# Mutations in a nanobody directed at a Hyphomicrobiales cupin

The target is a cupin from Hyphomicrobiales.

Target sequence: MIDFLTFAHLADIDLGELSPKPTSFEGDQREAARDLWASEDGRVEIGVWECTPGRFTASRDNNSEICHIVSGRVSLHGADGRVQEVGPGELLVLPLGWKGEWTIHEHTRKLYVLHHKG

Starting nanobody, numbered sequentially along the chain: DVQLVESGGGLVQPGGSLRLSCAASGRTLSFRPIGWFRQAPGKAREFVVAISRSGSTHDAVSLEGRFTISRDNAKNTVYLQINSLRPEDTAVYYCASTISPDYDGATDPDYMDYWGQGTLVTVSS

A model of the two together, with the target as the first chain:
Amino acid sequence: MIDFLTFAHLADIDLGELSPKPTSFEGDQREAARDLWASEDGRVEIGVWECTPGRFTASRDNNSEICHIVSGRVSLHGADGRVQEVGPGELLVLPLGWKGEWTIHEHTRKLYVLHHKG
Amino acid sequence: DVQLVESGGGLVQPGGSLRLSCAASGRTLSFRPIGWFRQAPGKAREFVVAISRSGSTHDAVSLEGRFTISRDNAKNTVYLQINSLRPEDTAVYYCASTISPDYDGATDPDYMDYWGQGTLVTVSS
Repeated sequence: MIDFLTFAHLADIDLGELSPKPTSFEGDQREAARDLWASEDGRVEIGVWECTPGRFTASRDNNSEICHIVSGRVSLHGADGRVQEVGPGELLVLPLGWKGEWTIHEHTRKLYVLHHKG
Repeated sequence: DVQLVESGGGLVQPGGSLRLSCAASGRTLSFRPIGWFRQAPGKAREFVVAISRSGSTHDAVSLEGRFTISRDNAKNTVYLQINSLRPEDTAVYYCASTISPDYDGATDPDYMDYWGQGTLVTVSS
């Protein structure tokens, strides 16, 4: 049967143990995540993620990402030196091909949606 | 919950071939970095071969191209083809994946979060 799905308590859901963040370059950051849903073909994934304060590099070489900041506070650093802060209730889109850095100002939790290039 | 299960290990003769499987539940492997690692008795776990989100592959140079990774989206399974088996290839073989939504590596075991239980390959001497 085809039906809708709901996911409650995104701010509180247990994401498991924090693990070292591979691309962290400041703050010895740790992260955790939980998959909530994936499309049948795997091209769309939805999950919740959290990360400790610090800075890391990221790139969207093979996917785009939509992020909703559930709690905490982050800044995105673009290639041209642009810096933009994003906080609770705000939406962030990292299009396919984006490269840059994140600053995590305080323990942050986000809902993320990945759309993978086929 | 994501679970990885390796299979296909066993006893083989030197010079033979073996194909290992890594099946996943709770997640598709189609757009995930997946790595194969192995651990011989008394040794540290070492990198063997990886496949990126885009399908690019990278193998350990010391293994001389004898180890090939592939992915079957229809079966949600990643394979390790091992050719020209040698006694030093005797080890428990593991597949692994990162939890990170943005990391595309699978070569460093310290950054892998999901691990299978392993499958033993024994090459007779």

Every structure and effect described here is computed, and none rests on a binding measurement.

## I99->F, S100->D and D104->F

This CDR3 triple mutation is predicted to diminish binding greatly relative to the starting design. Originally, binder I99 rests against target A33, S100 hydrogen-bonds to target K21 and E31, and D104 only grazes target N62. The variant cannot be placed reliably on the target, so its contacts cannot identify the cause.

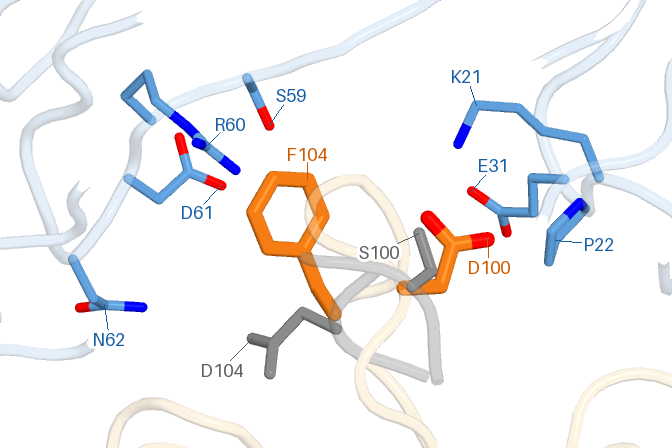
D104->F and S100->D, overlaid on the earlier pose near target K21, E31 and N62, with old side chains gray, new ones orange and target residues blue. In every panel, a dashed line is a polar contact in that particular model; the text goes by what most predictions agree on, which may be fewer bonds.

## R27->M, S100->N and P101->G

Predicted affinity falls steeply, again without a dependable pose. Methionine cannot keep the salt bridge from binder R27 to target D35, and glycine lacks the ring that binder P101 sets against target W49 and Y112. Asparagine may also disturb the hydrogen bonds of S100. Any of these could contribute.

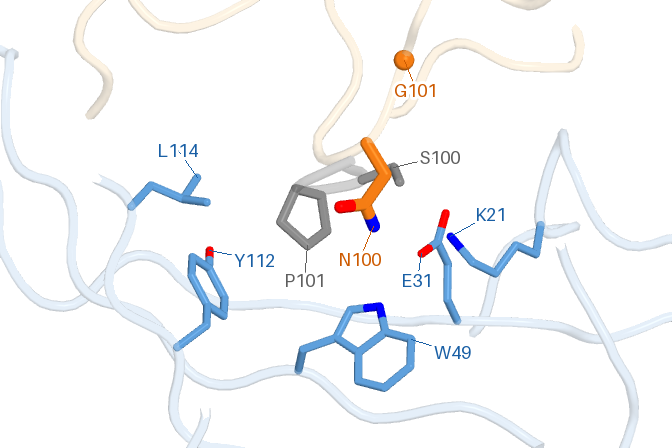
P101->G and S100->N, overlaid on the earlier pose near target K21, E31, W49 and Y112.

## I99->G, P101->N and Y111->E

The variant scores far below the starting design, and its placement is uncertain. All three original side chains provide packing: I99 against target A33, P101 against target W49 and Y112, and Y111 against target P20 and P22. Removing so much nonpolar surface plausibly accounts for the loss.

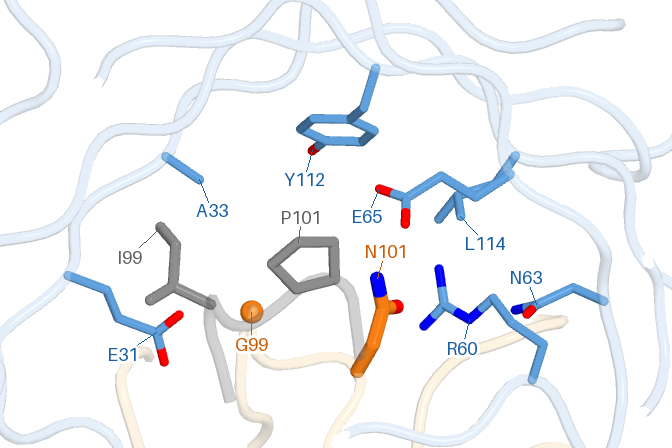
P101->N and I99->G, overlaid on the earlier pose near target A33, R60 and Y112.

## Y111->E

On its own, Y111->E sends computed binding sharply down. Whereas tyrosine lies against target P20 and P22, glutamate only brushes target P22 and T23. The nanobody shifts, gaining a salt bridge from its R53 to target E45 but losing that from R27 to target D35, along with the packing of F31 against target R43 and H116. Aromatic rings pair well with prolines, and a carboxylate is probably a poor substitute.

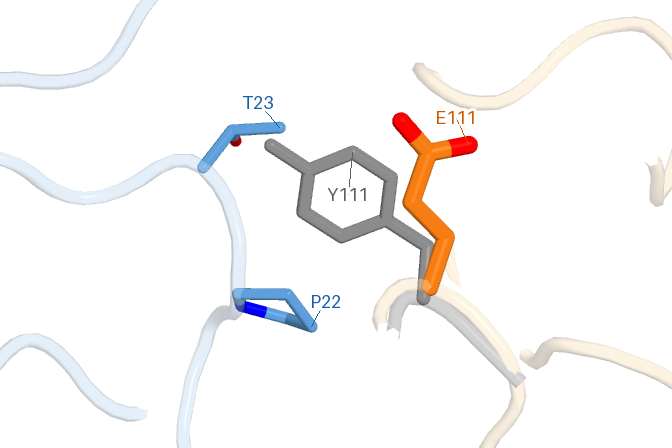
Y111->E beside target P22 and T23, with the old binder overlaid on the new pose.

## S100->D, P101->L and Y111->H

Predicted affinity rises, and this variant replaces the start as the best design so far. Binder D100 exchanges serine's hydrogen bonds for a salt bridge to target K21 and packs against target K21, P22 and E31, despite sharing E31's charge. Binder L101 keeps the backbone hydrogen bond to target R60 and the contact with Y112, though not W49. H111 retains a ring against target P22. Nearby, binder D102 gains a salt bridge to target R60 and no longer sits close to E31. Better charge pairing may explain the gain, but this step isolates no single mutation.

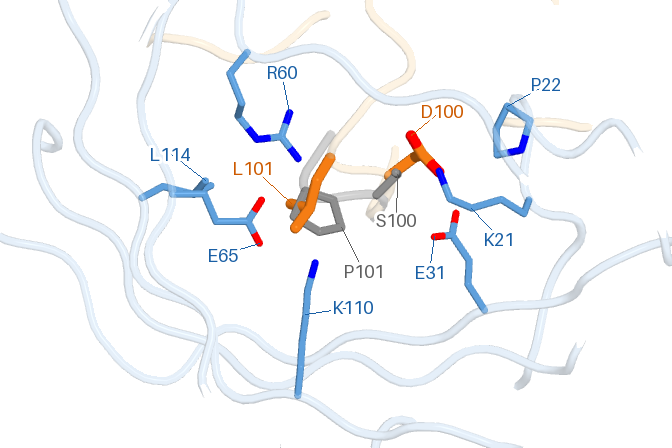
P101->L and S100->D among target K21, P22, E31, R60 and L114.

## G26->L, I99->F and D113->H

Together these mutations are predicted to boost binding, and all are carried forward. Their own contacts change little. Binder L26 loses glycine's marginal contact with target D35, F99 covers the same target stretch as isoleucine (E31 to A33), and H113 preserves the hydrogen bond to target S19.

Elsewhere, binder T28 gains packing against target G42 and E45, and L101 against target L114. Binder R27 and R32 lose salt bridges to target D35, and F31 leaves target G118. The new packing may outweigh these losses. Since I99->F and S100->D now coexist in an improved design, suspicion in the first step falls on D104->F, although the background differs.

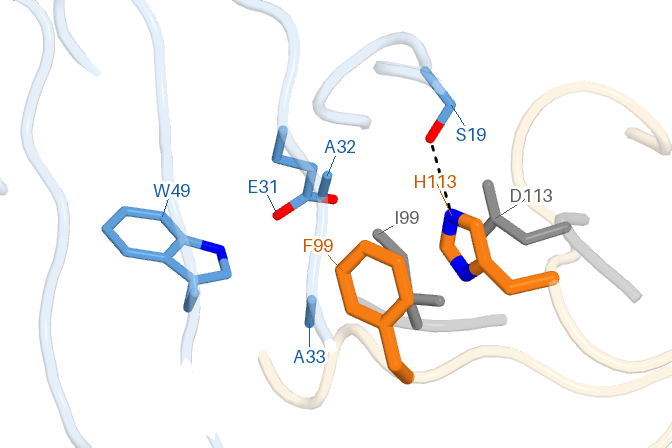
I99->F and D113->H near target S19, E31, A32 and A33.

## R53->Y

With this CDR2 mutation, predicted affinity is much lower than for the best design so far. Arginine scarcely reaches target D61 and N62, whereas tyrosine settles against target G42 in a shifted pose. Binder T28 loses target G42 and E45, F31 trades target R43 for A38 and E45, and L101 gains target W49. The new contacts apparently come at the cost of a better CDR1 arrangement.

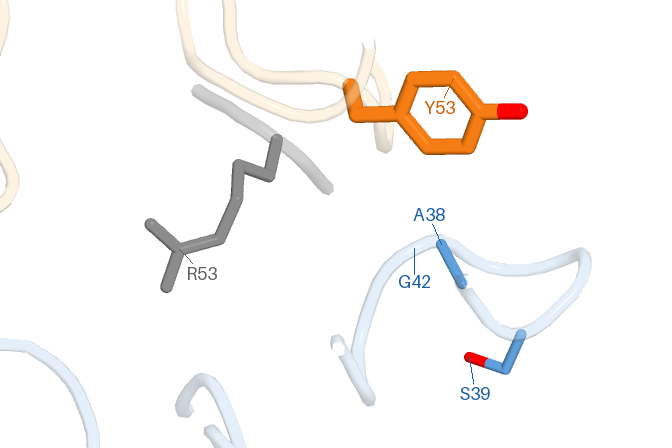
R53->Y near target A38, S39 and G42, with the old binder overlaid on the new pose.

## D100->R

Computed binding goes down markedly on reversing this charge. Arginine forms a salt bridge with target E31 and a hydrogen bond to the backbone of target P20, but places a positive charge beside target K21, the aspartate's former partner. Binder D102 also loses target K21 and A58, and H111 loses target P20. Pairing with K21 thus seems more valuable than pairing with E31.

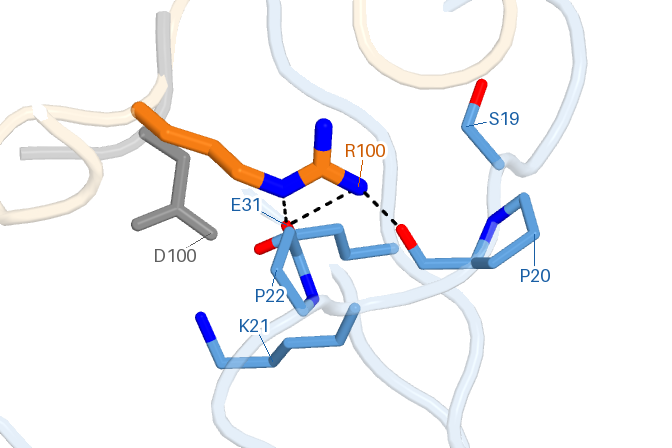
D100->R beside target P20, K21, P22 and E31.

## L29->I

The L29->I variant scores above the best design so far and takes its place. Neither side chain makes a lasting contact with the target, so contacts do not explain the gain. One possibility is that the β-branched isoleucine alters the shape of CDR1.

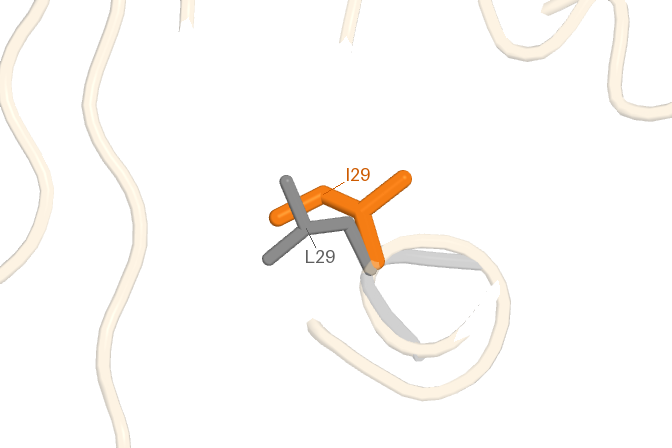
L29->I, with no target residue near enough to be drawn.

## R27->T, D100->V and H111->Y

Predicted affinity falls substantially. Binder R27 rests against target D41, while threonine only skims target E45. Valine keeps the contact with target P22 but cannot form a salt bridge to target K21, and binder D102 loses its bridge to that lysine too. Y111 meets target P20 and P22 as histidine does, making the other two mutations likelier causes.

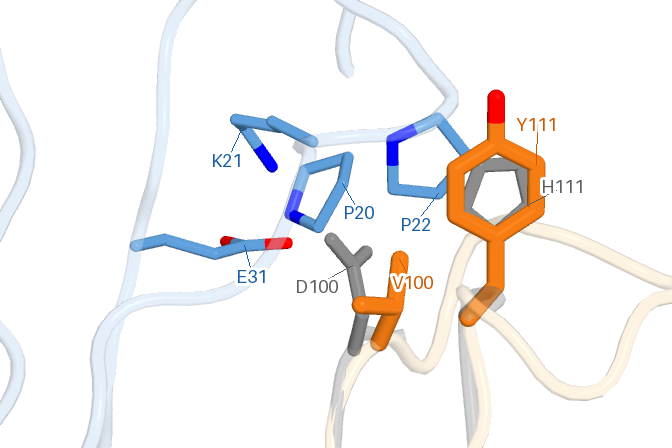
D100->V and H111->Y near target P20, K21, P22 and E31.

## F31->S, F99->W and D100->E

This combination is predicted to diminish binding severely, and no reliable pose emerges. Serine removes the ring that binder F31 lays against target G42, R43 and H116. Tryptophan may be too bulky for the target's E31 to A33 strand, and glutamate too long to pair well with target K21, but their effects cannot be separated.

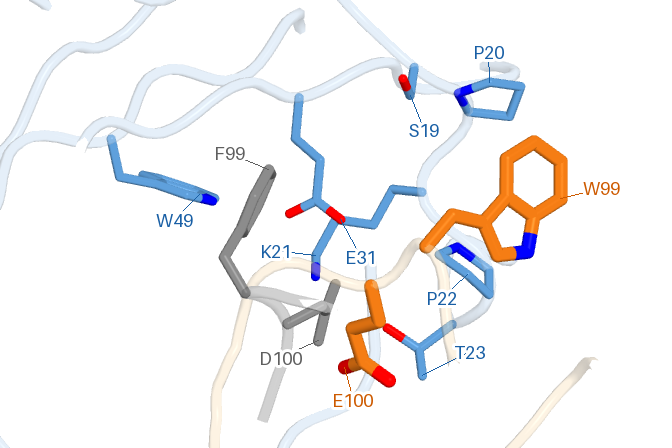
D100->E and F99->W, overlaid on the earlier pose near target K21, P22, E31 and W49.

## T28->A, D102->Q and Y114->R

The variant scores far below the best design so far. Binder A28 makes only glancing contacts in place of threonine's packing against target G42 and E45. Q102 still meets target A58 and the S59 backbone, and adds T23, but loses the salt bridges to target K21 and R60. R114 turns a hydrogen bond to target D35 into a salt bridge and bonds to the target A33 backbone. These gains seem too small to compensate, particularly as binder D100 loses its packing against target K21 and H113 its bond to target S19.

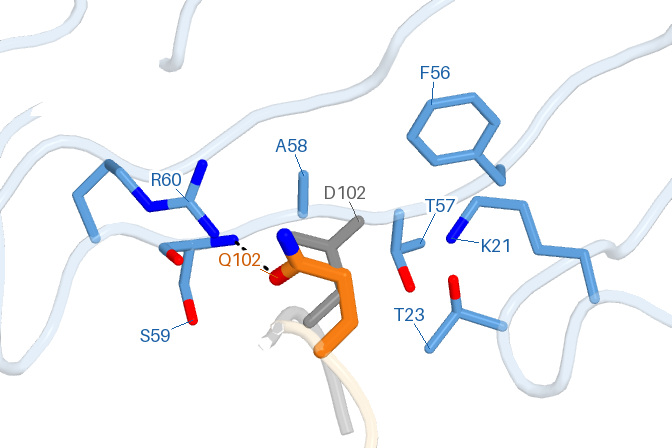
D102->Q among target K21, T23, A58, S59 and R60.

## D102->T

Predicted affinity is lower with threonine. It still touches target A58 and hydrogen-bonds to K21, but gives up the aspartate's salt bridges to target K21 and R60 and its bond to the S59 backbone. Binder L101 also loses target L114. A neutral polar group appears to replace the carboxylate only in part.

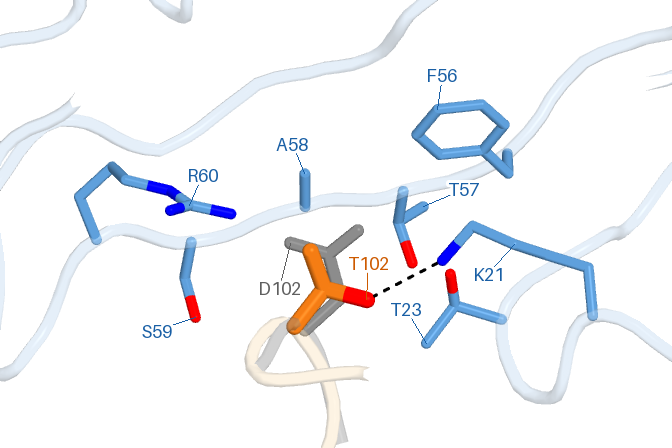
D102->T among target K21, A58, S59 and R60.

## D100->S

When the original serine returns, computed binding goes down. The salt bridge to target K21 disappears, leaving faint contacts with target P22 and E31, and binder Y114 loses its hydrogen bond to target D35. This reversion isolates a benefit of aspartate, probably arising from its charge and closer fit.

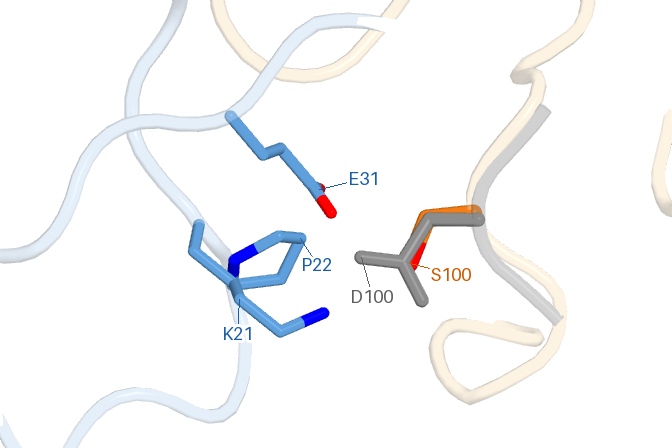
D100->S beside target K21, P22 and E31.

## F31->L

Predicted affinity falls sharply with F31->L. Phenylalanine spans target G42, R43 and H116, whereas leucine reaches only H116. Hydrophobicity alone seems insufficient here, and the breadth of the flat ring probably matters.

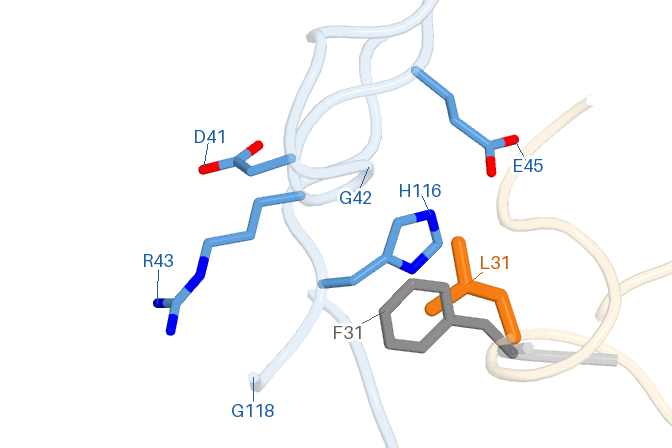
F31->L near target G42, R43 and H116.

## The resulting design and the target's preferences

The best design overall carries G26->L, L29->I, I99->F, S100->D, P101->L, Y111->H and D113->H. Its predicted affinity is far higher than that of the start, and its interface is modelled with confidence.

Final sequence: DVQLVESGGGLVQPGGSLRLSCAASLRTISFRPIGWFRQAPGKAREFVVAISRSGSTHDAVSLEGRFTISRDNAKNTVYLQINSLRPEDTAVYYCASTFDLDYDGATDPDHMHYWGQGTLVTVSS

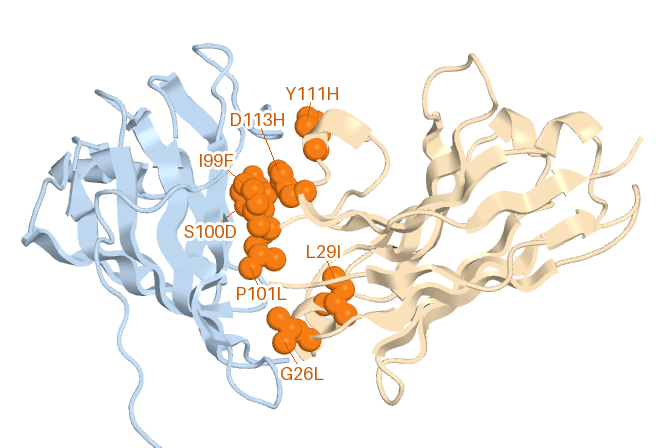
The final complex, with the target pale blue, the binder pale orange and side chains that differ from the start as orange spheres.

The predictions favor a binder with aspartates at 100 and 102, both pairing with target K21 and the latter also with target R60. They also favor phenylalanine at 31, spread across target G42, R43 and H116, and a ring such as histidine or tyrosine at 111, against target P20 and P22. Isoleucine is preferred to leucine at 29, apparently indirectly. Binder T28, F99, L101 and Y103 add packing, while R32, H113 and Y114 make polar contacts with target E45, S19 and D35 respectively, though none of these is tested alone.

The predictions disfavor neutral or positive residues in place of the two aspartates, a smaller side chain at 31, a carboxylate at 111 and tyrosine at 53. A new contact seems to offer little if it displaces those around target K21 or G42.